Student: The target is an alphaproteobacterial protein with an antitoxin Xre/MbcA/ParS-like toxin-binding domain.

Its sequence, possibly just one domain, is: MPLRELTEDGMISPDRLARNLRTTKNEISQTIGIRPESLSRKSRIASVATQTALRHLVEILNAVTPLVGNMVMAYAWFRSEPISGFGGRTPEQIVKDGEFEGLRAHIMRRLEGGYA

The starting minibinder, 89 residues long, is: MEGLKRKLLRLIEDLERNPDRAEERVDRVMDEIYERMLREKPDESVMEELIRVYRRAAPGLREANPELYYYVLASLYSVLAYYREERRR

Modelled complex:
């Protein structure tokens, strides 16, 4: 997914992301564990915390897209696939629990070391 | 709810037997599910249950055709998302 399709004014756009994932901003806010207002008000969208949460999601989706098909399918995977090595938690649960870096490292190892 | 579960289970079975025009067939079933949700206005937990039913019933599809498995799952999540938004009014 080209980054320019997801950004406006140099920031990840919640509206563009929701359209590209065939979902809503409210669903995205639940998925990444932030309040819906953080994705609707321009000043809150621009905050470091909101952009970091959006970036974490986009990074994981982009990393797994080659394995599952496209970004829409990657989002379904993110919400549903139990990950061994993390106690059977889904990627959504892992990121909400504050373990984004561990999940990213896990995915990158699989991409580098072949398919597991 | 039972009618929707049966519709979903028949879709899974049909896709496992014959993948021809699979995305069209999935889209048609999803439209029917969404239209029924809008008409009957049940609680959104109906869609959450359909997603659970799908995940339990479709491991054979996941094994045989993972892309189609995720296509269906993504479609169910989209229906849930749009239904929630519609109901917020």
């Amino acid at each position: 997914m080209p980054l320019r399709e997801l950004t406006e004014d140099g920031m990840i756009s919640p509206d563009r992301l929701a359209r590209n994932l065939r979902t809503t901003k409210n669903e995205i806010s639940q998925t990444i564990g932030i309040r819906p207002e953080s994705l609707s008000r321009k000043s809150r969208i621009a905050s470091v915390a909101t952009q970091t949460a959006l970036r974490h999601l986009v990074e994981i989706l982009n990393a797994v897209t080659p394995l599952v098909g496209n970004m829409v399918m990657a989002y379904a995977w993110f919400r549903s696939e139990p990950i061994s090595g993390f106690g059977g938690r889904t990627p959504e649960q892992i990121v909400k629990d504050g373990e984004f870096e561990g999940l990213r490292a896990h995915i990158m190892r699989r991409l580098e070391g072949g398919y597991a | 709810m039972e009618g929707l579960k049966r519709k979903l289970l028949r879709l899974i079975e049909d896709l496992e037997r014959n993948p021809d025009r699979a995305e069209e067939r999935v889209d048609r079933v999803m439209d029917e599910i969404y239209e029924r949700m809008l008409r009957e206005k049940p609680d959104e937990s109906v869609m959450e249950e359909l997603i659970r039913v799908y995940r339990r019933a479709a491991p054979g599809l996941r094994e045989a055709n993972p892309e189609l498995y995720y296509y269906v799952l993504a479609s169910l999540y989209s229906v849930l998302a749009y239904y929630r938004e519609e109901r917020r009014r």

What is the site like?

Tutor: The complexes are computer models, so every structure and binding outcome is predicted rather than measured. The target offers a largely nonpolar patch around Val72, Met73, Ala76 and Trp77, beside the polar Ser80 and Glu81, plus a polar stretch from Arg22 to Glu27. The binder covers these mainly with helix 4, helped by helix 3.

Student: What do S78D, E85D and R88P do in binder helix 4?

Tutor: The modelled interaction gets much weaker. In the starting design, Ser78 hydrogen-bonds to the target's Arg22 backbone, while Glu85 rests on Thr24 and hydrogen-bonds to Asn26, which Arg88 grazes. The mutant has no reliable placement. Aspartate may suit the backbone poorly at 78 and fall short at 85, and proline may disturb the helix.

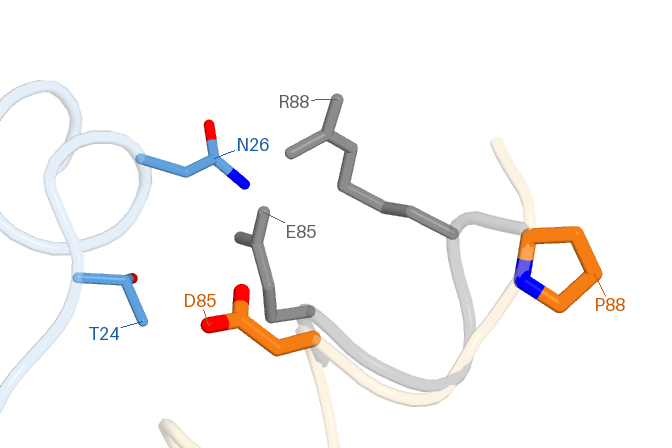
E85D and R88P near target Thr24 and Asn26, with old side chains gray, new ones orange and target residues blue. Throughout, dashed lines are the polar contacts of just the one model drawn; only those that persist from model to model count as bonds in the text.

Student: What about R55Y, E67D and A81L?

Tutor: The predicted effect is strongly negative. Binder Arg55, in helix 3, normally hydrogen-bonds to the target's Ser80 backbone, Glu67 makes only glancing contact, and Ala81 fits against target Thr23 and Glu27. Leucine may be too bulky there, but the mutant's position is uncertain.

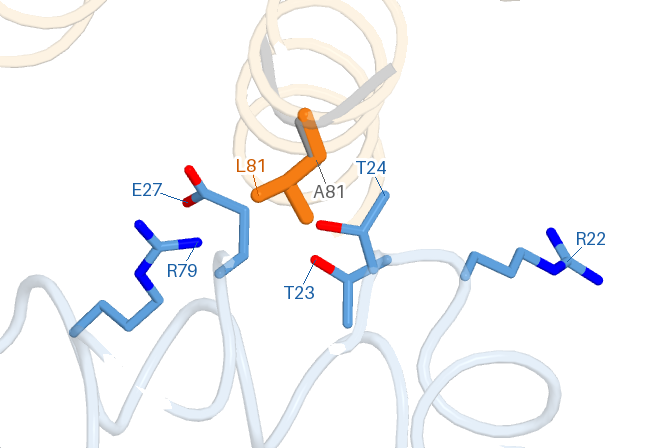
A81L, laid onto the earlier design's pose, near target Thr23, Thr24 and Glu27.

Student: And Y77W with A81N?

Tutor: This pair weakens the modelled interaction sharply. Binder Tyr77 lies against target Ala76 and Arg79, one helical turn from Ala81. Both swaps add bulk, so crowding might explain why no convincing complex emerges.

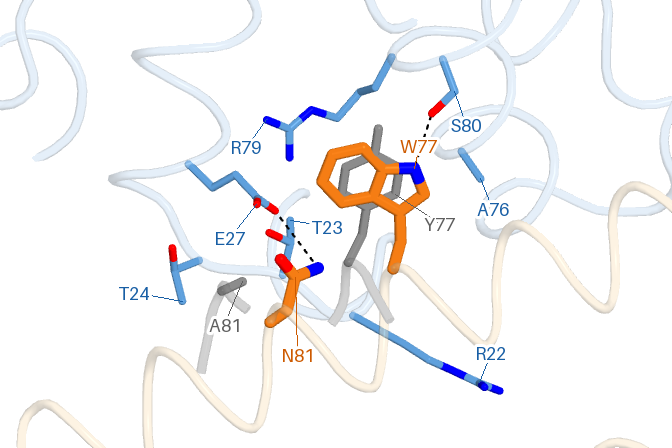
Y77W and A81N near target Thr23, Glu27, Ala76 and Arg79.

Student: How does Y70I fare alone?

Tutor: It has a large negative predicted effect. Tyr70, in binder helix 4, sits against target Met73 and Trp77 and hydrogen-bonds to Glu81. Isoleucine has no hydroxyl for that bond, and its branched shape may fit poorly where a flat ring lies. Its own contacts remain unresolved.

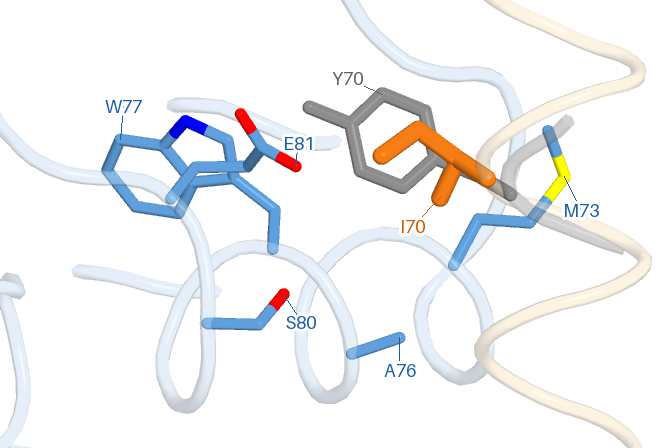
Y70I near target Met73, Trp77 and Glu81.

Student: What happens with A81G, R84Y and R88K?

Tutor: The modelled interaction becomes far weaker, with no dependable arrangement. Tyrosine cannot replace binder Arg84's salt bridge to target Glu27, although it removes a positive charge near target Arg79. Glycine also deletes Ala81's packing methyl and may loosen the helix. The swaps' shares cannot be separated.

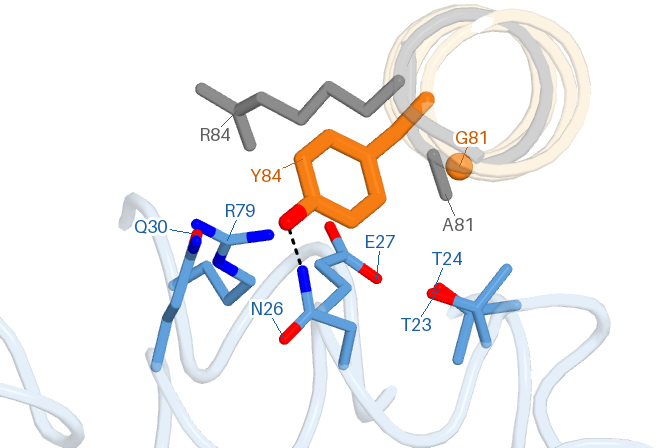
R84Y and A81G near target Thr23, Glu27 and Arg79.

Student: What does S78T do?

Tutor: The predicted effect is positive, and this mutant becomes the running best. Binder Thr78 keeps serine's hydrogen bond to the target's Arg22 backbone and now also nestles against that residue. Binder Tyr82 loses its hydrogen bond to the same backbone, so the packing gained with threonine's extra methyl apparently outweighs that loss.

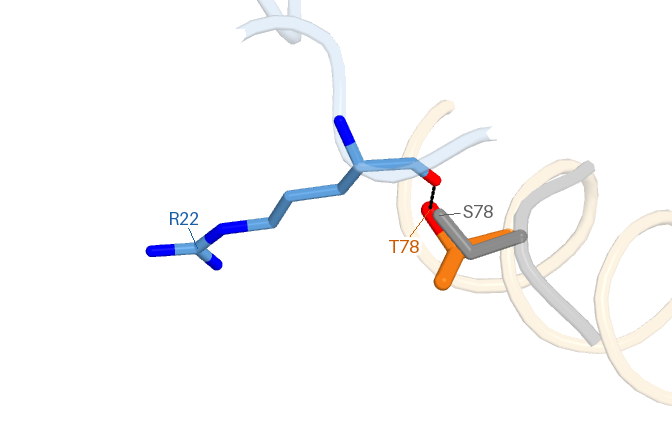
S78T beside target Arg22.

Student: With Thr78 kept, what about A74I?

Tutor: The modelled interaction gets much weaker. Binder Ala74 sits directly against target Val72. Isoleucine matches that nonpolar chemistry but probably lacks room, and the mutant cannot be placed with confidence.

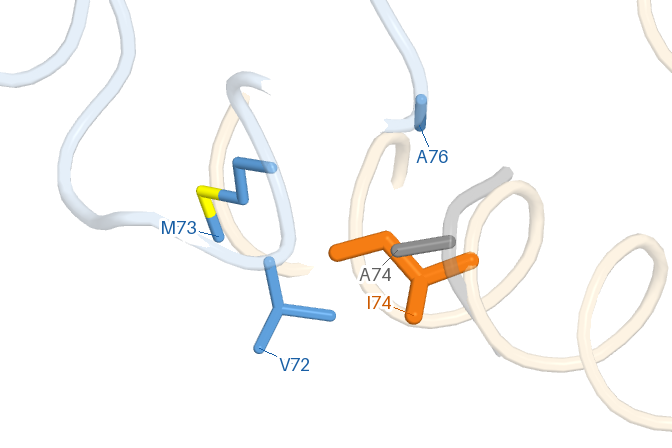
A74I near target Val72, Met73 and Ala76.

Student: And P66I with E67F, early in helix 4?

Tutor: Together they strengthen the modelled interaction, and both join the running best. Where binder Glu67 only brushes the surface, Phe67 settles onto target Val68 and Gly69, plausibly because a nonpolar ring suits them better than a carboxylate. Ile66 grazes target Leu67, whereas proline has no lasting contact, and binder Tyr70 gains contact with target Ala76. Either swap could contribute.

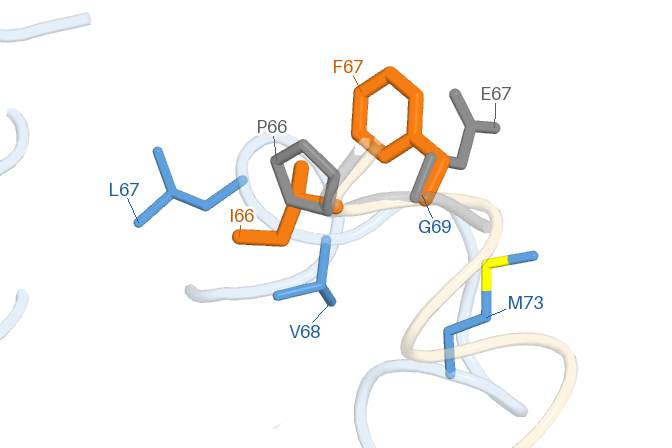
E67F and P66I near target Leu67, Val68, Gly69 and Met73.

Student: What comes of Y70W and Y82Q?

Tutor: The predicted effect is heavily negative. Binder Trp70 retains tyrosine's packing partners but touches target Glu81 without the hydrogen bond. Gln82 gives up Tyr82's contacts with target Arg22, Thr23 and Thr24, suggesting that the ring matters along this loop. Binder Leu73 and Thr78 lose packing too.

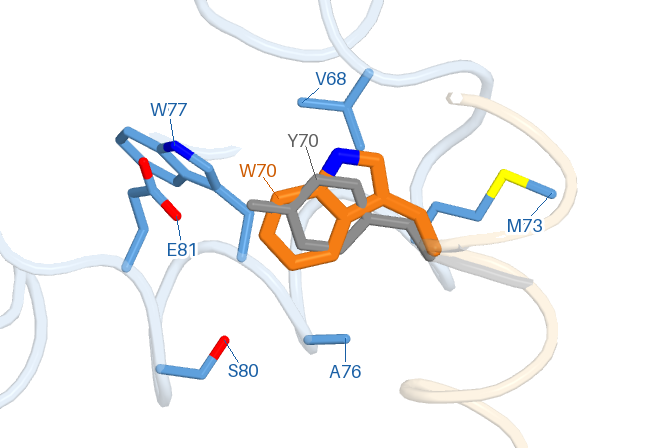
Y70W near target Val68, Met73, Trp77 and Glu81.

Student: How about F67H and Y70Q?

Tutor: The modelled interaction is far weaker, and the binding geometry is unclear. Binder Phe67 and Tyr70 together cover target Val68, Gly69, Met73, Ala76 and Trp77. Smaller, more polar side chains probably match this greasy surface less well.

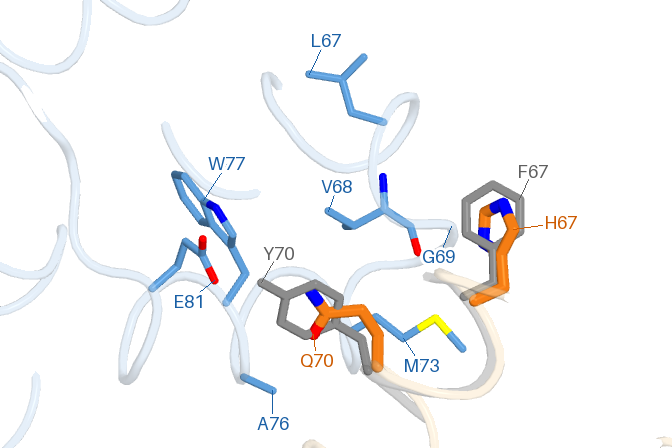
Y70Q and F67H near target Val68, Met73, Trp77 and Glu81.

Student: What of R62P, L73F and Y77I?

Tutor: Their predicted effect is strongly negative. Proline cannot form binder Arg62's salt bridge to target Glu81 and may kink helix 3. Binder Leu73 and Tyr77 both lean on target Ala76, so reshaping them may also spoil the fit. No trustworthy complex is available to distinguish these causes.

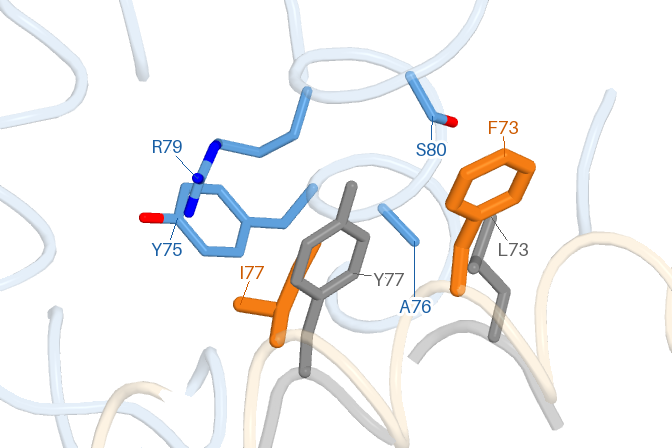
Y77I and L73F near target Tyr75, Ala76, Arg79 and Ser80.

Student: And E63A, in helix 3?

Tutor: The predicted effect is about neutral, and the running best keeps Glu63. Neither side chain touches the target consistently, which probably explains the indifference.

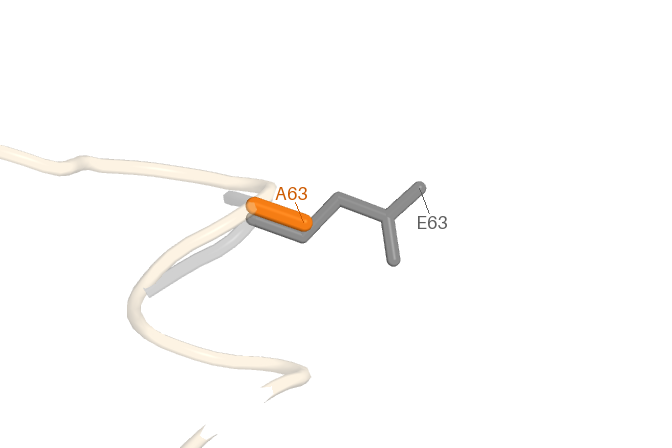
E63A, with no target residue close enough to draw.

Student: What do Y77N and A81Y give?

Tutor: A much weaker modelled interaction, without a settled placement. Asparagine removes the binder ring lying on target Ala76 and Arg79, while tyrosine puts a ring where alanine meets target Thr23 and Glu27. That may leave a gap in one place and crowd the other.

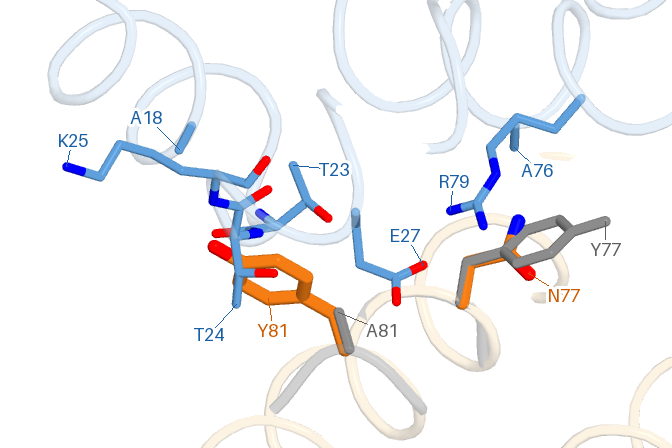
A81Y and Y77N, laid onto the earlier design's pose, near target Thr23, Glu27, Ala76 and Arg79.

Student: How do M1P, M47A and R62K fare?

Tutor: The modelled interaction gets stronger, so all three enter the running best. Binder Lys62 preserves arginine's salt bridge to target Glu81. Position 1, in a loop, and position 47, in helix 3, make no persistent target contact before or after. Binder Ala74 gains contact with target Met73, while Tyr70 loses target Ala76. These shifts do not clearly explain the gain.

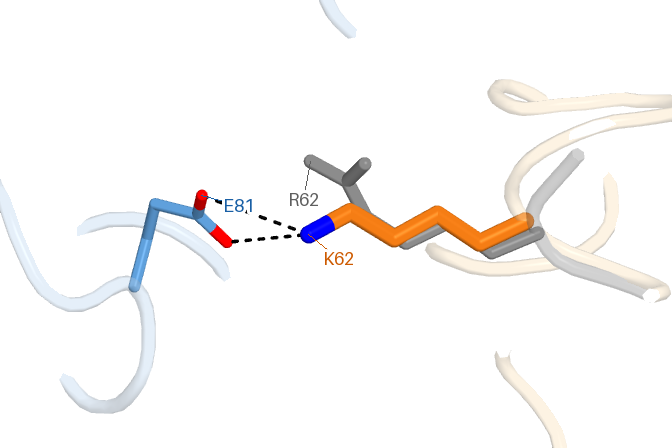
R62K beside target Glu81.

Student: What about L9E, R55Q and L73Q?

Tutor: The predicted effect is large and negative, leaving the new contacts uncertain. Glutamines replace binder Arg55 against target Ser80 and the nonpolar Leu73 against target Ala76. Leu9, in helix 1, has no stable target contact, so a charge there might instead unsettle the binder's fold.

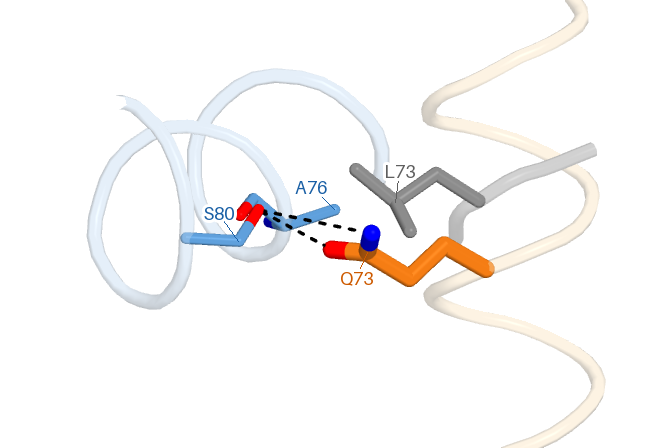
L73Q near target Ala76 and Ser80.

Student: And R55Q with Y70G?

Tutor: The modelled interaction gets weaker. Binder Gln55 only skims target Ser80, losing arginine's hydrogen bond. Gly70 grazes target Met73, without tyrosine's packing or its bond to Glu81. Binder Tyr71 also loses Met73, although Arg84 gains a hydrogen bond to target Gln30. The drop is milder than with Y70I, perhaps because an ill-fitting side chain costs more than none, though the designs differ elsewhere too.

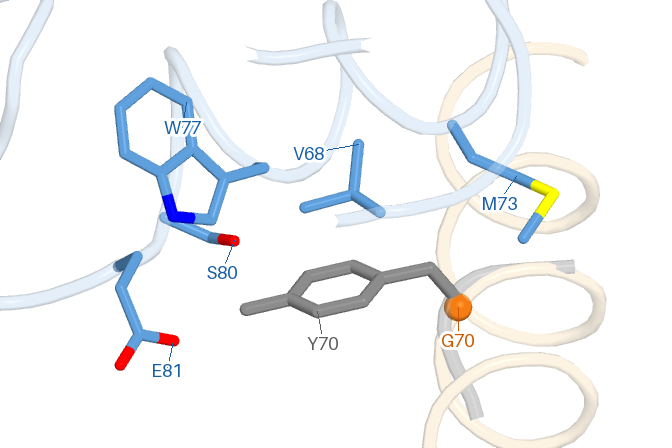
Y70G near target Val68, Met73, Trp77 and Glu81.

Student: Which design is best overall?

Tutor: The one carrying M1P, M47A, R62K, P66I, E67F and S78T, whose modelled interaction is far stronger than the start's, with a confidently predicted interface.

Its sequence is: PEGLKRKLLRLIEDLERNPDRAEERVDRVMDEIYERMLREKPDESVAEELIRVYRRAAPGLKEANIFLYYYVLASLYTVLAYYREERRR

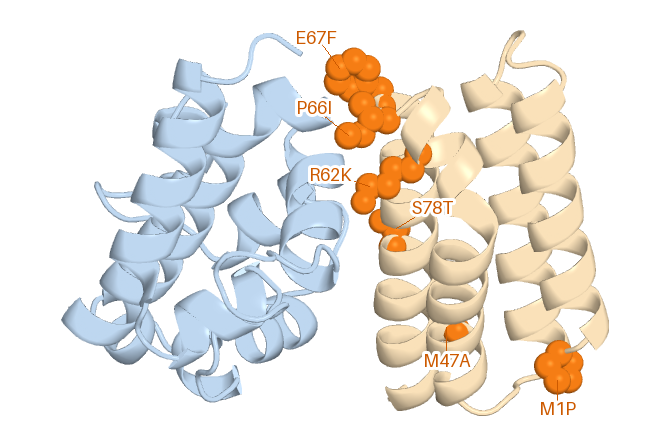
The final complex, with the target pale blue, the binder pale orange and side chains that differ from the start as orange spheres.

Student: So what does this target want from a binder?

Tutor: The predictions favor aromatic rings along helix 4: Phe67 and Tyr70 on the target's Val68 and Met73 patch, Tyr77 on Ala76 and Arg79, and Tyr82 along the Arg22 loop. Between these rings they favor nonpolar Leu73, small Ala74 and Ala81, and Thr78, which both packs and hydrogen-bonds. The favored design also pairs binder Lys62 and Arg84 with target Glu81 and Glu27, and binder Arg55 with the target's Ser80 backbone.

Single swaps support Tyr70, Ala74 and Thr78 most directly; the rest is inferred from contacts and combined swaps. The predictions argue against bulk at the two alanines, polar replacements for the packing residues, removing the salt bridges and, more tentatively, new prolines in the contacting helices.